# Tuning a nanobody against a Bacillus PLAT domain

The starting design is a nanobody modelled against the strands and adjoining loops of a PLAT domain-containing protein from Bacillus.

Target: MGYYVDFKTGTVKDSGTDATVTLVIQDEQNKPHRFEISDTNGNCFESGSYTSFSLHPANDLGNINTINVSHDNTGTNPGWYLEFVIIRKDGEYWSFPYSGWISQNTSLSISLEKFPLPLSSNTIIKEIPKPKEEGLS

Starting nanobody: QVQLQESGGGLVQAGGSLRLSCAASGTTLSNKPMGWYRQAPGKQREWVAGILSDGILIYADFVKGRFTISRDNAKNTVFLQMNSLKPEDTAVYYCNRLESGRDGEFAPWGKGTQVTVSS

Folding the sequences together gives this model.
């Protein structure tokens, strides 16, 4: 499957982490899919970074409403300020704003709800010229 | 040399509106993830809104539908339309890239534009 996840790390001092990050995505049936995001170079979650990773879930995840983001609190300065997460698949996306810490002093694991999407073309009331069937969408 | 110039701030009463502009020189903003940030006195700079390379819009939770980020590639400018302003929105507003890029990076932060919302 062609999924990607984007993480935006905060820009303030010590926002980054060298800890191992774990993403859990609840699929449309609320079954968890776990992804460990390893960064052996230590650069993927630096302060200010915006980083994308490919995900290969076994099945289509459907609509994604909830994720969990955590880290294992390893390394010298493991606390992580996460601005937001975006999950993408072929033009479809789900966004999860946070603007908060993931740290031993707050919580090493957070659950995020999907940010409500703006209205799509499917919710725009179209002028109906003639009794045209509601067609393809 | 990359420079970012914020403008459009001012004094406005609560419930009012302002439109901020971020003009860039020395780089193009098209196809780059861009964001707005704000900083109130004594607080850390915080992320407000973002527009990604593919046009995805994302907002901090406190925005609650009141602000809209947009981009005009022909003018090399990013905007923040702010409606229903509240006193707690008082801050200096900055724009910058969301992505540090391969050789680069964030542009140097500009001076920002002051937004003051009176009750």
């Amino acid at each position: 499957m062609g999924y990607y996840v984007d993480f935006k790390t905060g820009t303030v001092k010590d926002s980054g982490t060298d800890a191992t990050v774990t993403l859990v995505i609840q699929d449309e049936q609320n079954k968890p899919h776990r992804f460990e995001i390893s960064d052996t170079n230590g650069n993927c979650f630096e302060s200010g970074s915006y980083t994308s990773f490919s995900l290969h879930p076994a099945n289509d995840l459907g609509n994604i409403n909830t994720i969990n983001v955590s880290h294992d609190n390893t390394g010298t300065n493991p606390g992580w300020y996460l601005e937001f997460v975006i999950i993408r698949k072929d033009g479809e996306y789900w966004s999860f704003p946070y603007s908060g810490w993931i740290s031993q002093n707050t919580s090493l694991s957070i659950s995020l709800e999907k940010f409500p999407l703006p209205l799509s073309s499917n919710t725009i009331i179209k002028e109906i010229p003639k009794p045209k069937e509601e067609g393809l969408s | 040399q990359v420079q970012l110039q914020e403008s459009g701030g001012g004094l406005v009463q609560a419930g009012g509106s302002l439109r901020l502009s971020c003009a860039a020189s020395g780089t193009t903003l098209s196809n780059k993830p861009m964001g707005w940030y704000r900083q109130a006195p004594g607080k850390q700079r915080e992320w407000v809104a973002g527009i990604l390379s593919d046009g995805i819009l994302i907002y901090a939770d406190f925005v609650k539908g009141r602000f809209t980020i947009s981009r005009d590639n022909a003018k090399n400018t990013v905007f923040l339309q702010m409606n229903s302003l509240k006193p707690e929105d008082t801050a200096v507003y900055y724009c910058n890239r969301l992505e540090s890029g391969r050789d680069g990076e964030f542009a140097p932060w500009g001076k920002g534009t002051q937004v003051t919302v009176s009750s």

Numbering is sequential along each chain rather than by an antibody scheme. The nanobody's CDR2 lies across target Tyr50, Phe84, Ile86 and Tyr93, while CDR3 meets target Lys8, Gly48 and Tyr50. Framework residues Gln44 and Trp47 also touch the target.

All structures and outcomes are computed, not measured: binding changes come from how a structure predictor scores each interface. Each candidate is made from the best design so far, the parent, and compared with it.

## 1. Asp54→Gln/Ile56→Met

Problem: In CDR2, Asp54 forms a salt bridge with target Arg88, and Ile56 rests on target Tyr93. What happens with glutamine and methionine?

Solution: Predicted affinity is far lower, and no reliable pose emerges. Losing the charge pair may matter, but the two substitutions cannot be separated.

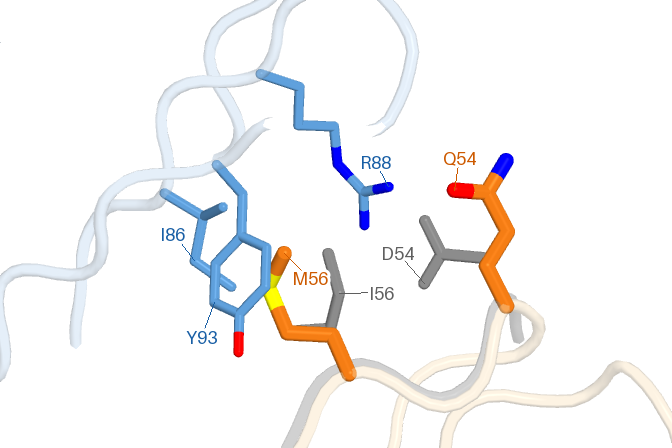
Asp54→Gln/Ile56→Met overlaid on the parent's pose, with old side chains gray, new ones orange, and target Ile86, Arg88 and Tyr93 blue. In every panel, a dashed line is a polar contact in that particular model; the text counts only contacts that most of the models share.

## 2. Asp54→Trp/Tyr59→Trp

Problem: Asp54 pairs with target Arg88, while Tyr59, also in CDR2, grazes target Pro97 and Phe115. How do two tryptophans fare?

Solution: The candidate scores far below the parent and cannot be placed with confidence. A bulky, neutral ring may be a poor replacement for the small acid.

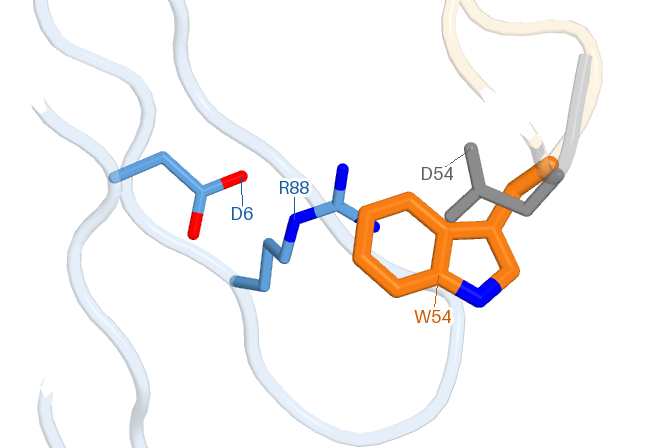
Asp54→Trp overlaid on the parent's pose, with target Asp6 and Arg88.

## 3. Leu52→Trp/Leu98→Tyr

Problem: Leu52 in CDR2 sits against target Tyr50 and Ile86, and Leu98 in CDR3 against target Lys8. What follows if both become aromatic?

Solution: The pair is predicted to be strongly deleterious. The pose is uncertain, so crowding at one or both sites is only a guess.

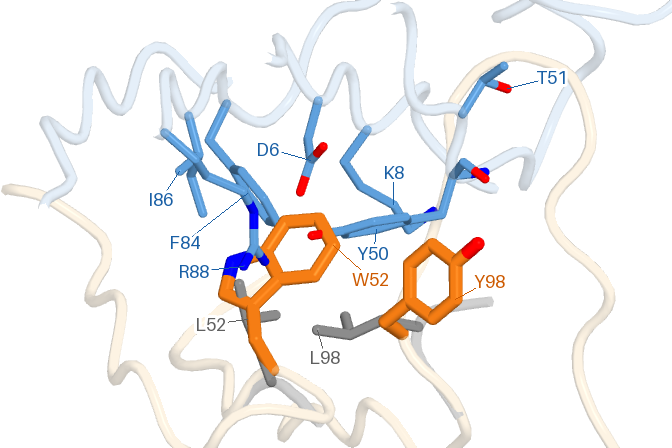
Leu52→Trp/Leu98→Tyr overlaid on the parent's pose, with target Lys8, Tyr50, Phe84 and Ile86.

## 4. Asp54→Ile/Ile56→Tyr

Problem: What if isoleucine replaces the aspartate facing target Arg88, and tyrosine replaces the isoleucine on target Tyr93?

Solution: This candidate is far inferior by the score, with no dependable pose. Isoleucine cannot keep the salt bridge, though tyrosine may share the blame. The starting design remains the parent.

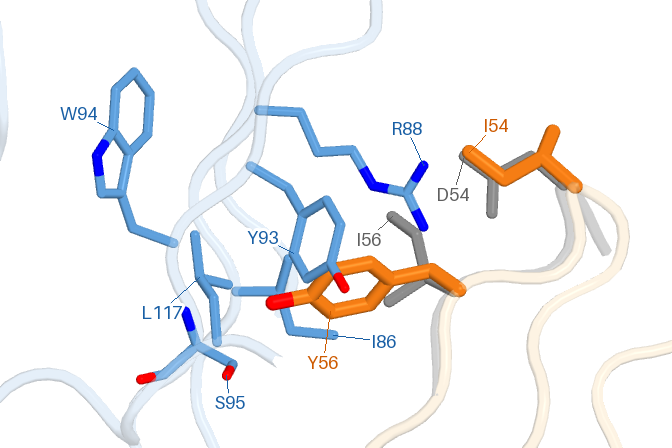
Asp54→Ile/Ile56→Tyr overlaid on the parent's pose, with target Ile86, Arg88 and Tyr93.

## 5. Glu99→Asp

Problem: Glu99 in CDR3 leans on target Tyr50. Does it matter if the acid is one carbon shorter?

Solution: Predicted affinity is higher, and Asp99 is carried forward. It only brushes target Gly48 and Tyr50, but the pose shifts, and binder Arg102 settles against target Ser47 with a hydrogen bond between their backbones. The shorter side chain may let CDR3 fit this loop better.

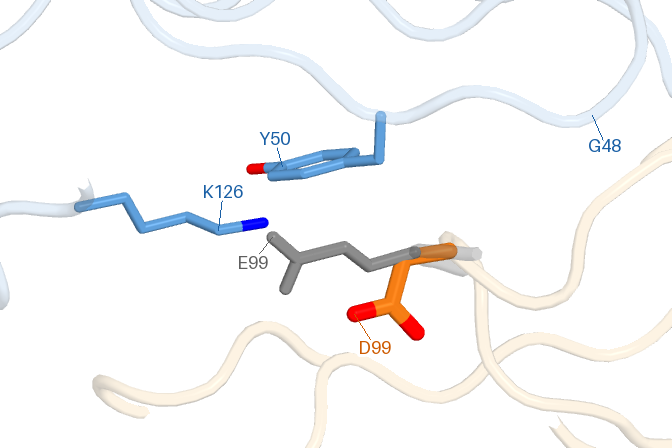
Glu99→Asp with target Gly48, Tyr50 and Lys126.

## 6. Ile56→Phe/Gly101→Ser

Problem: Ile56 now contacts target Ile86, Arg88 and Tyr93, and Gly101 in CDR3 bonds backbone to backbone with target Gly48. What do phenylalanine and serine bring?

Solution: Together they are predicted to be neutral, so the parent stays. In a shifted pose, Phe56 covers target Ile86, Tyr93 and Ser95, while Ser101 lacks the backbone bond. A gain and a loss may be cancelling.

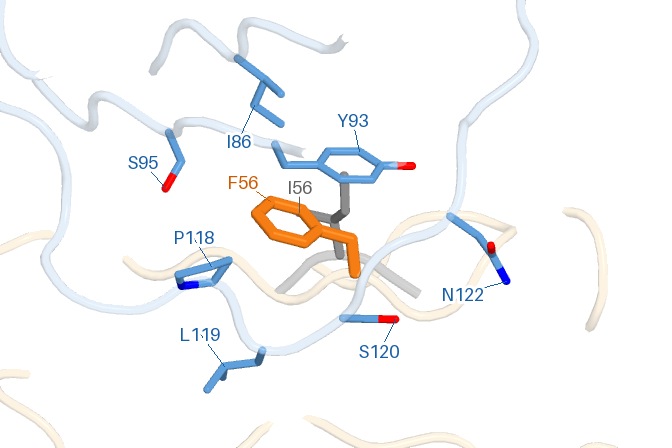
Ile56→Phe with target Ile86, Tyr93 and Ser95.

## 7. Ser100→Thr

Problem: Ser100 in CDR3 just reaches target Gly48. What does an added methyl group do?

Solution: The candidate scores about level with the parent and is not kept. Thr100 makes a main-chain hydrogen bond with target Gly48, but the pose moves and binder Arg102 leaves target Ser47, apparently an even trade.

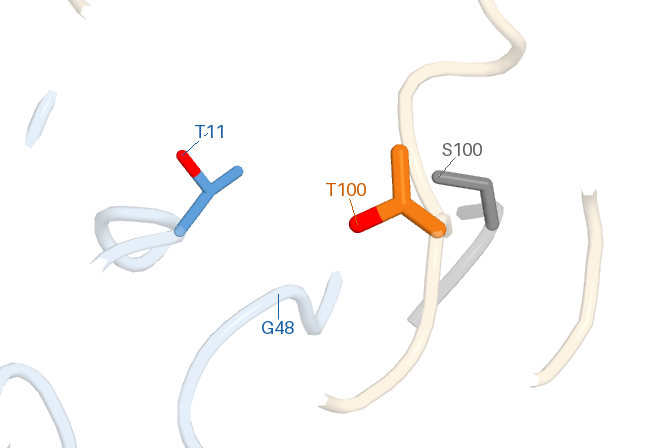
Ser100→Thr with target Thr11 and Gly48, the parent overlaid on the new pose.

## 8. Arg102→Asp

Problem: Arg102 in CDR3 lies against target Ser47 and bonds to its backbone. How does reversing the charge play out?

Solution: Predicted affinity is essentially unchanged, and arginine stays. The pose shifts and Asp102 has no lasting contact, which suggests that the Ser47 interaction is dispensable.

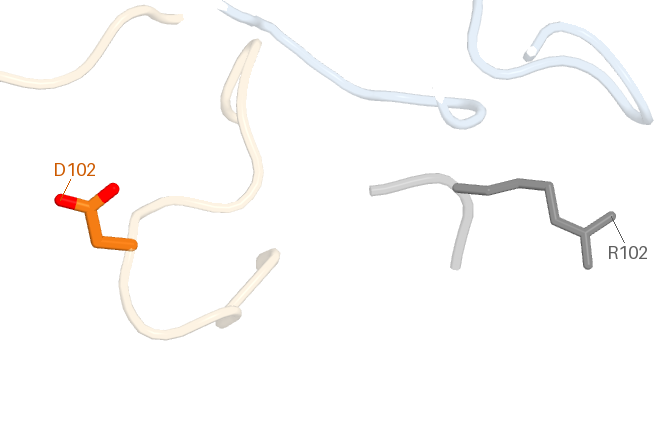
Arg102→Asp, the parent overlaid on the new pose, with no target residue near enough to draw.

## 9. Asp54→Asn/Leu57→Ser

Problem: Asp54 still pairs with target Arg88, and Leu57 in CDR2 skims target Tyr93. What comes of neutral, polar residues at both sites?

Solution: They are predicted to destabilize the complex greatly. The nanobody shifts, Asn54 hardly meets target Arg88, and Ser57 has no steady partner. Since asparagine nearly matches aspartate in shape, the lost charge is a suspect, although Ser57 could contribute.

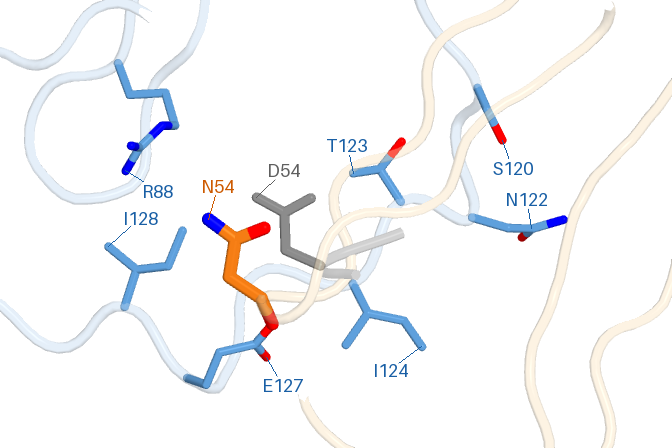
Asp54→Asn with target Arg88, Ser120 and Asn122.

## 10. Ser53→Ala

Problem: Ser53 in CDR2 makes no consistent contact with the target. Does its hydroxyl matter?

Solution: Removing it is predicted to be neutral, and the parent stands. Ala53 only grazes target Pro131, as befits a seemingly peripheral position.

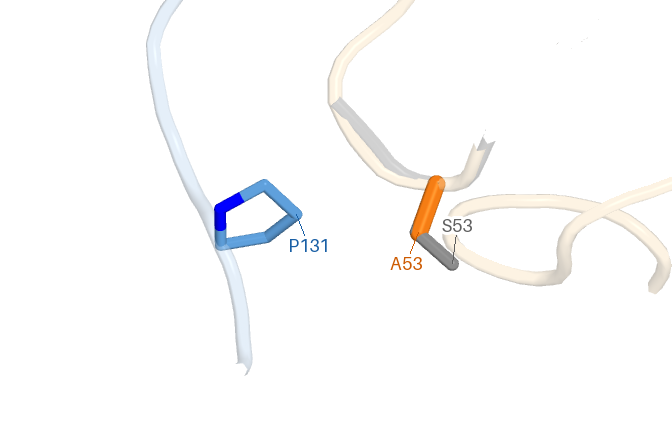
Ser53→Ala with target Pro131, the parent overlaid on the new pose.

## 11. Ile56→Asp/Asp99→Tyr

Problem: Ile56 rests on target Ile86, Arg88 and Tyr93, while Asp99 lightly touches target Gly48 and Tyr50. What about an acid at 56 and a ring at 99?

Solution: Predicted affinity is much lower, and the binding pose is unresolved. Charge on a largely hydrophobic patch and bulk where shortening helped are both plausible causes.

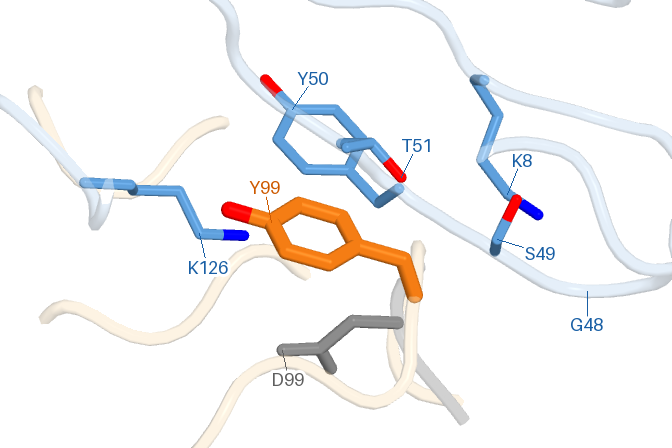
Asp99→Tyr overlaid on the parent's pose, with target Lys8, Gly48 and Tyr50.

## 12. Leu98→Phe

Problem: Leu98 lies against target Lys8 and hydrogen-bonds to it through its own backbone. How does phenylalanine compare?

Solution: It is inferior by the score, so leucine stays. Phe98 reaches target Tyr50 and Phe84 as well as Lys8, while binder Arg102 loses its bond to target Ser47. Neutral candidates lose that bond too, so the contacts do not explain the drop.

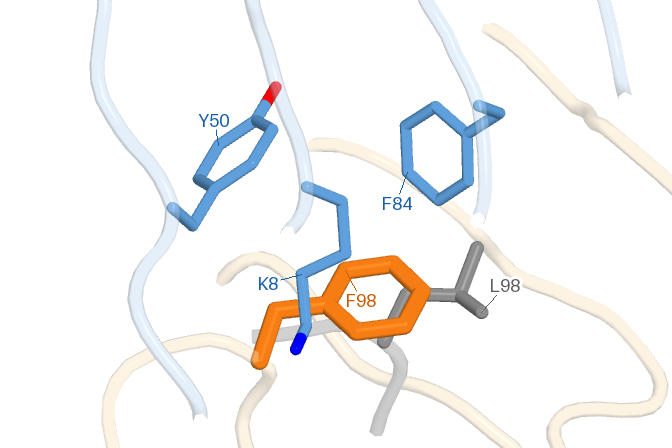
Leu98→Phe with target Lys8, Tyr50 and Phe84.

## 13. Ile56→Phe/Ser100→Thr

Problem: Ile56 contacts target Ile86, Arg88 and Tyr93, and Ser100 skims target Gly48. What happens when these two earlier substitutions are combined?

Solution: The candidate scores above the parent and replaces it. Phe56 spans target Ile86, Tyr93 and Ser95, and Thr100 bonds to the backbone of target Gly48. As the pose shifts, binder Leu52 reaches target Tyr93, and binder Asp54 swaps its salt bridge for a hydrogen bond to that tyrosine. Candidate 7 differs only in having Ile56, so the ring appears to help when Thr100 is present, perhaps by covering the strands more fully.

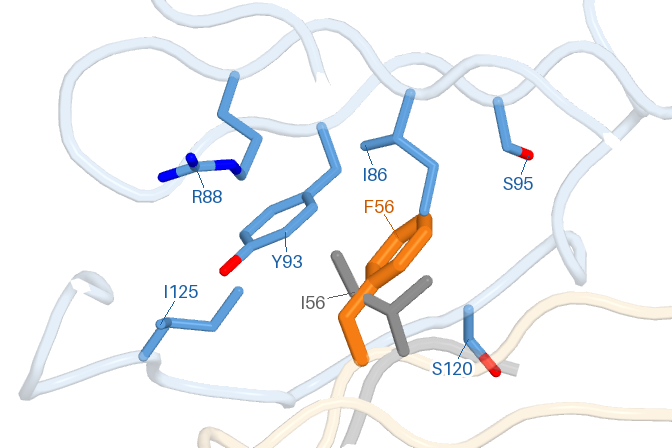
Ile56→Phe with target Ile86, Arg88, Tyr93 and Ser95.

## 14. Leu98→Thr/Arg102→Glu

Problem: Leu98 now rests on target Tyr50 while still bonding to target Lys8, and Arg102 forms a salt bridge with target Glu46. How do threonine and glutamate fare?

Solution: They are predicted to be highly deleterious, leaving no trustworthy pose. Threonine offers less hydrophobic surface, and glutamate may repel target Glu46, although an earlier parent tolerates an acid at 102.

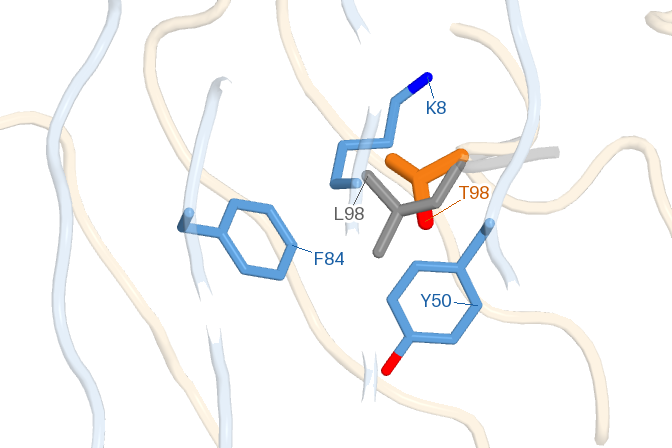
Leu98→Thr overlaid on the parent's pose, with target Lys8, Tyr50 and Phe84.

## 15. Phe56→Ile/Asp99→Glu

Problem: Phe56 covers target Ile86, Tyr93 and Ser95, and Asp99 sits against target Tyr50. What if both revert while Thr100 remains?

Solution: The result scores far below the parent. Ile56 holds only target Tyr93, while Glu99 still meets target Tyr50. The salt bridge to target Arg88 returns, but binder Thr100 loses its backbone bond, suggesting that this bond depends on the pose set by positions 56 and 99.

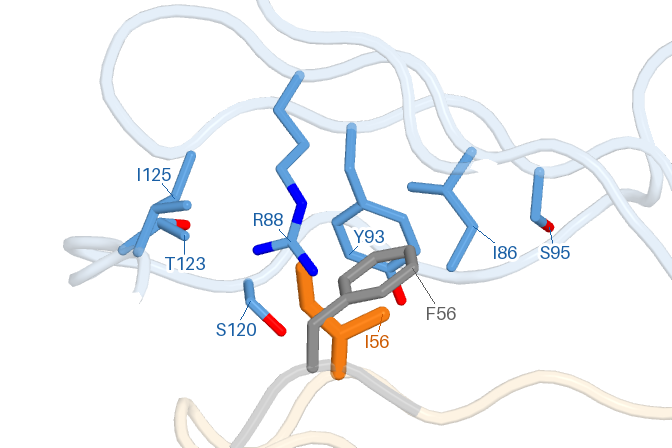
Phe56→Ile with target Ile86, Arg88, Tyr93 and Ser95.

## 16. Pro33→His/Gly101→Asn

Problem: Pro33 in CDR1 contacts target Tyr50, and Gly101 now only brushes target Ser47 and Gly48. What do larger polar residues do here?

Solution: They are predicted to stabilize the complex, and both are carried forward. His33 stays on target Tyr50. Asn101 nestles against target Glu46 and Gly48, hydrogen-bonding to Glu46 and to the backbones of Ser47 and Gly48. This network is the likelier source of the gain, though neither substitution is tested alone.

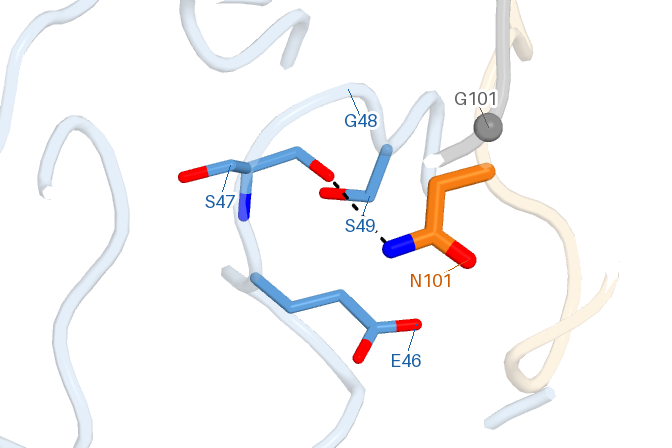
Gly101→Asn with target Glu46, Ser47, Gly48 and Ser49.

## 17. Ile58→Leu

Problem: Ile58 in CDR2 lies on target Phe84, Ile86 and Ser95. Does moving its branch point make a difference?

Solution: Predicted affinity is lower, so isoleucine stays. Leu58 keeps target Phe84 and Ile86 but misses Ser95, and in the shifted pose binder Asn101 is less snug against target Gly48. With hydrophobicity so similar, shape is the probable cause.

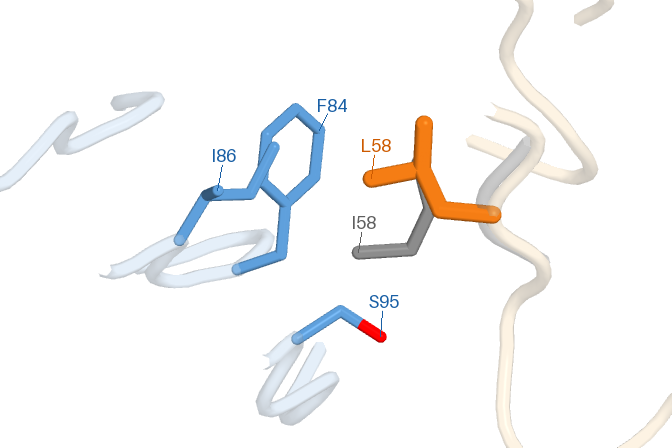
Ile58→Leu with target Phe84, Ile86 and Ser95.

## 18. Leu52→Ser/Tyr59→Arg

Problem: Leu52 touches target Tyr50, Ile86 and Tyr93, and Tyr59 leans on target Phe115. What follows with serine and arginine?

Solution: The candidate is far inferior by the score. Arg59 still reaches target Phe115, but Ser52 has no stable contact, the pose shifts, and binder Asp54 loses its bond to target Tyr93. Losing leucine's hydrophobic bulk is a likely cause, though arginine may contribute.

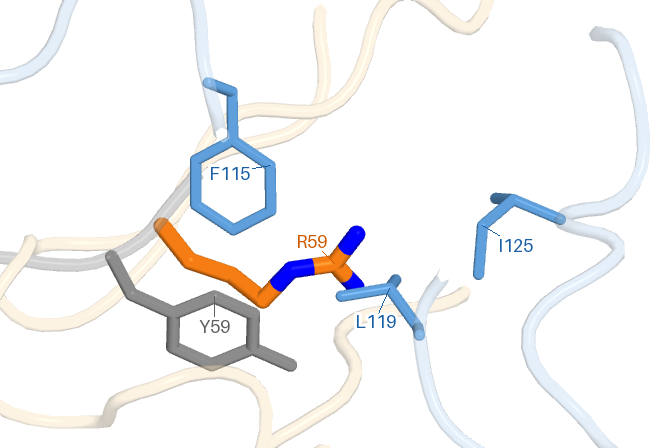
Tyr59→Arg with target Phe115, Leu119 and Ile125.

## The resulting design

Candidate 16 is the best overall. It carries Pro33→His/Ile56→Phe/Glu99→Asp/Ser100→Thr/Gly101→Asn, scores far above the starting design, and has a confidently predicted interface.

Final nanobody: QVQLQESGGGLVQAGGSLRLSCAASGTTLSNKHMGWYRQAPGKQREWVAGILSDGFLIYADFVKGRFTISRDNAKNTVFLQMNSLKPEDTAVYYCNRLDTNRDGEFAPWGKGTQVTVSS

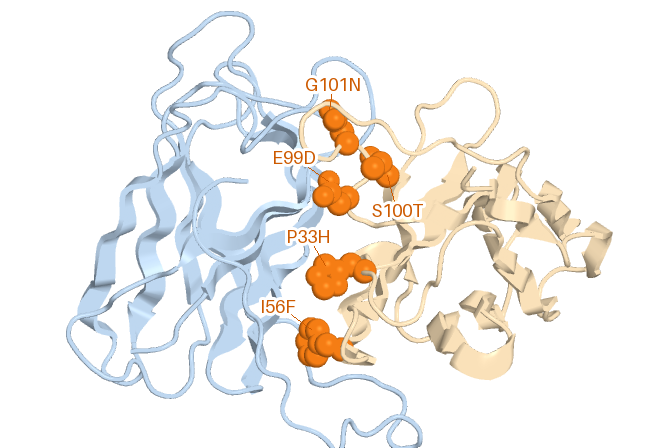
The whole final complex, with the target pale blue, the nanobody pale orange, and side chains that differ from the start as orange spheres.

## What this target wants

On the strands around target Phe84, Ile86, Tyr93 and Ser95, the predictions favor closely fitted hydrophobic side chains: binder Leu52, Phe56 and Ile58, supported by framework Trp47. They also favor keeping binder Asp54, which can partner target Arg88 or Tyr93. Every candidate replacing it scores far below its parent, though each carries a second substitution.

At target Tyr50, the favored design places binder His33, a medium-sized Leu98 and a short Asp99. Along the target loop from Glu46 to Gly48, it relies on hydrogen bonds from compact polar residues, binder Thr100 and Asn101. Binder positions 53 and 102 each tolerate the one substitution tested there alone.

The predictions argue against phenylalanine at binder position 98 and leucine at 58. Paired substitutions also warn, less certainly, against a much larger or smaller residue at 52, an acid at 56, threonine at 98 and a ring at 99. Extra contacts alone do not ensure higher predicted affinity. The favored binder fits the hydrophobic strands and the polar loop in the same pose.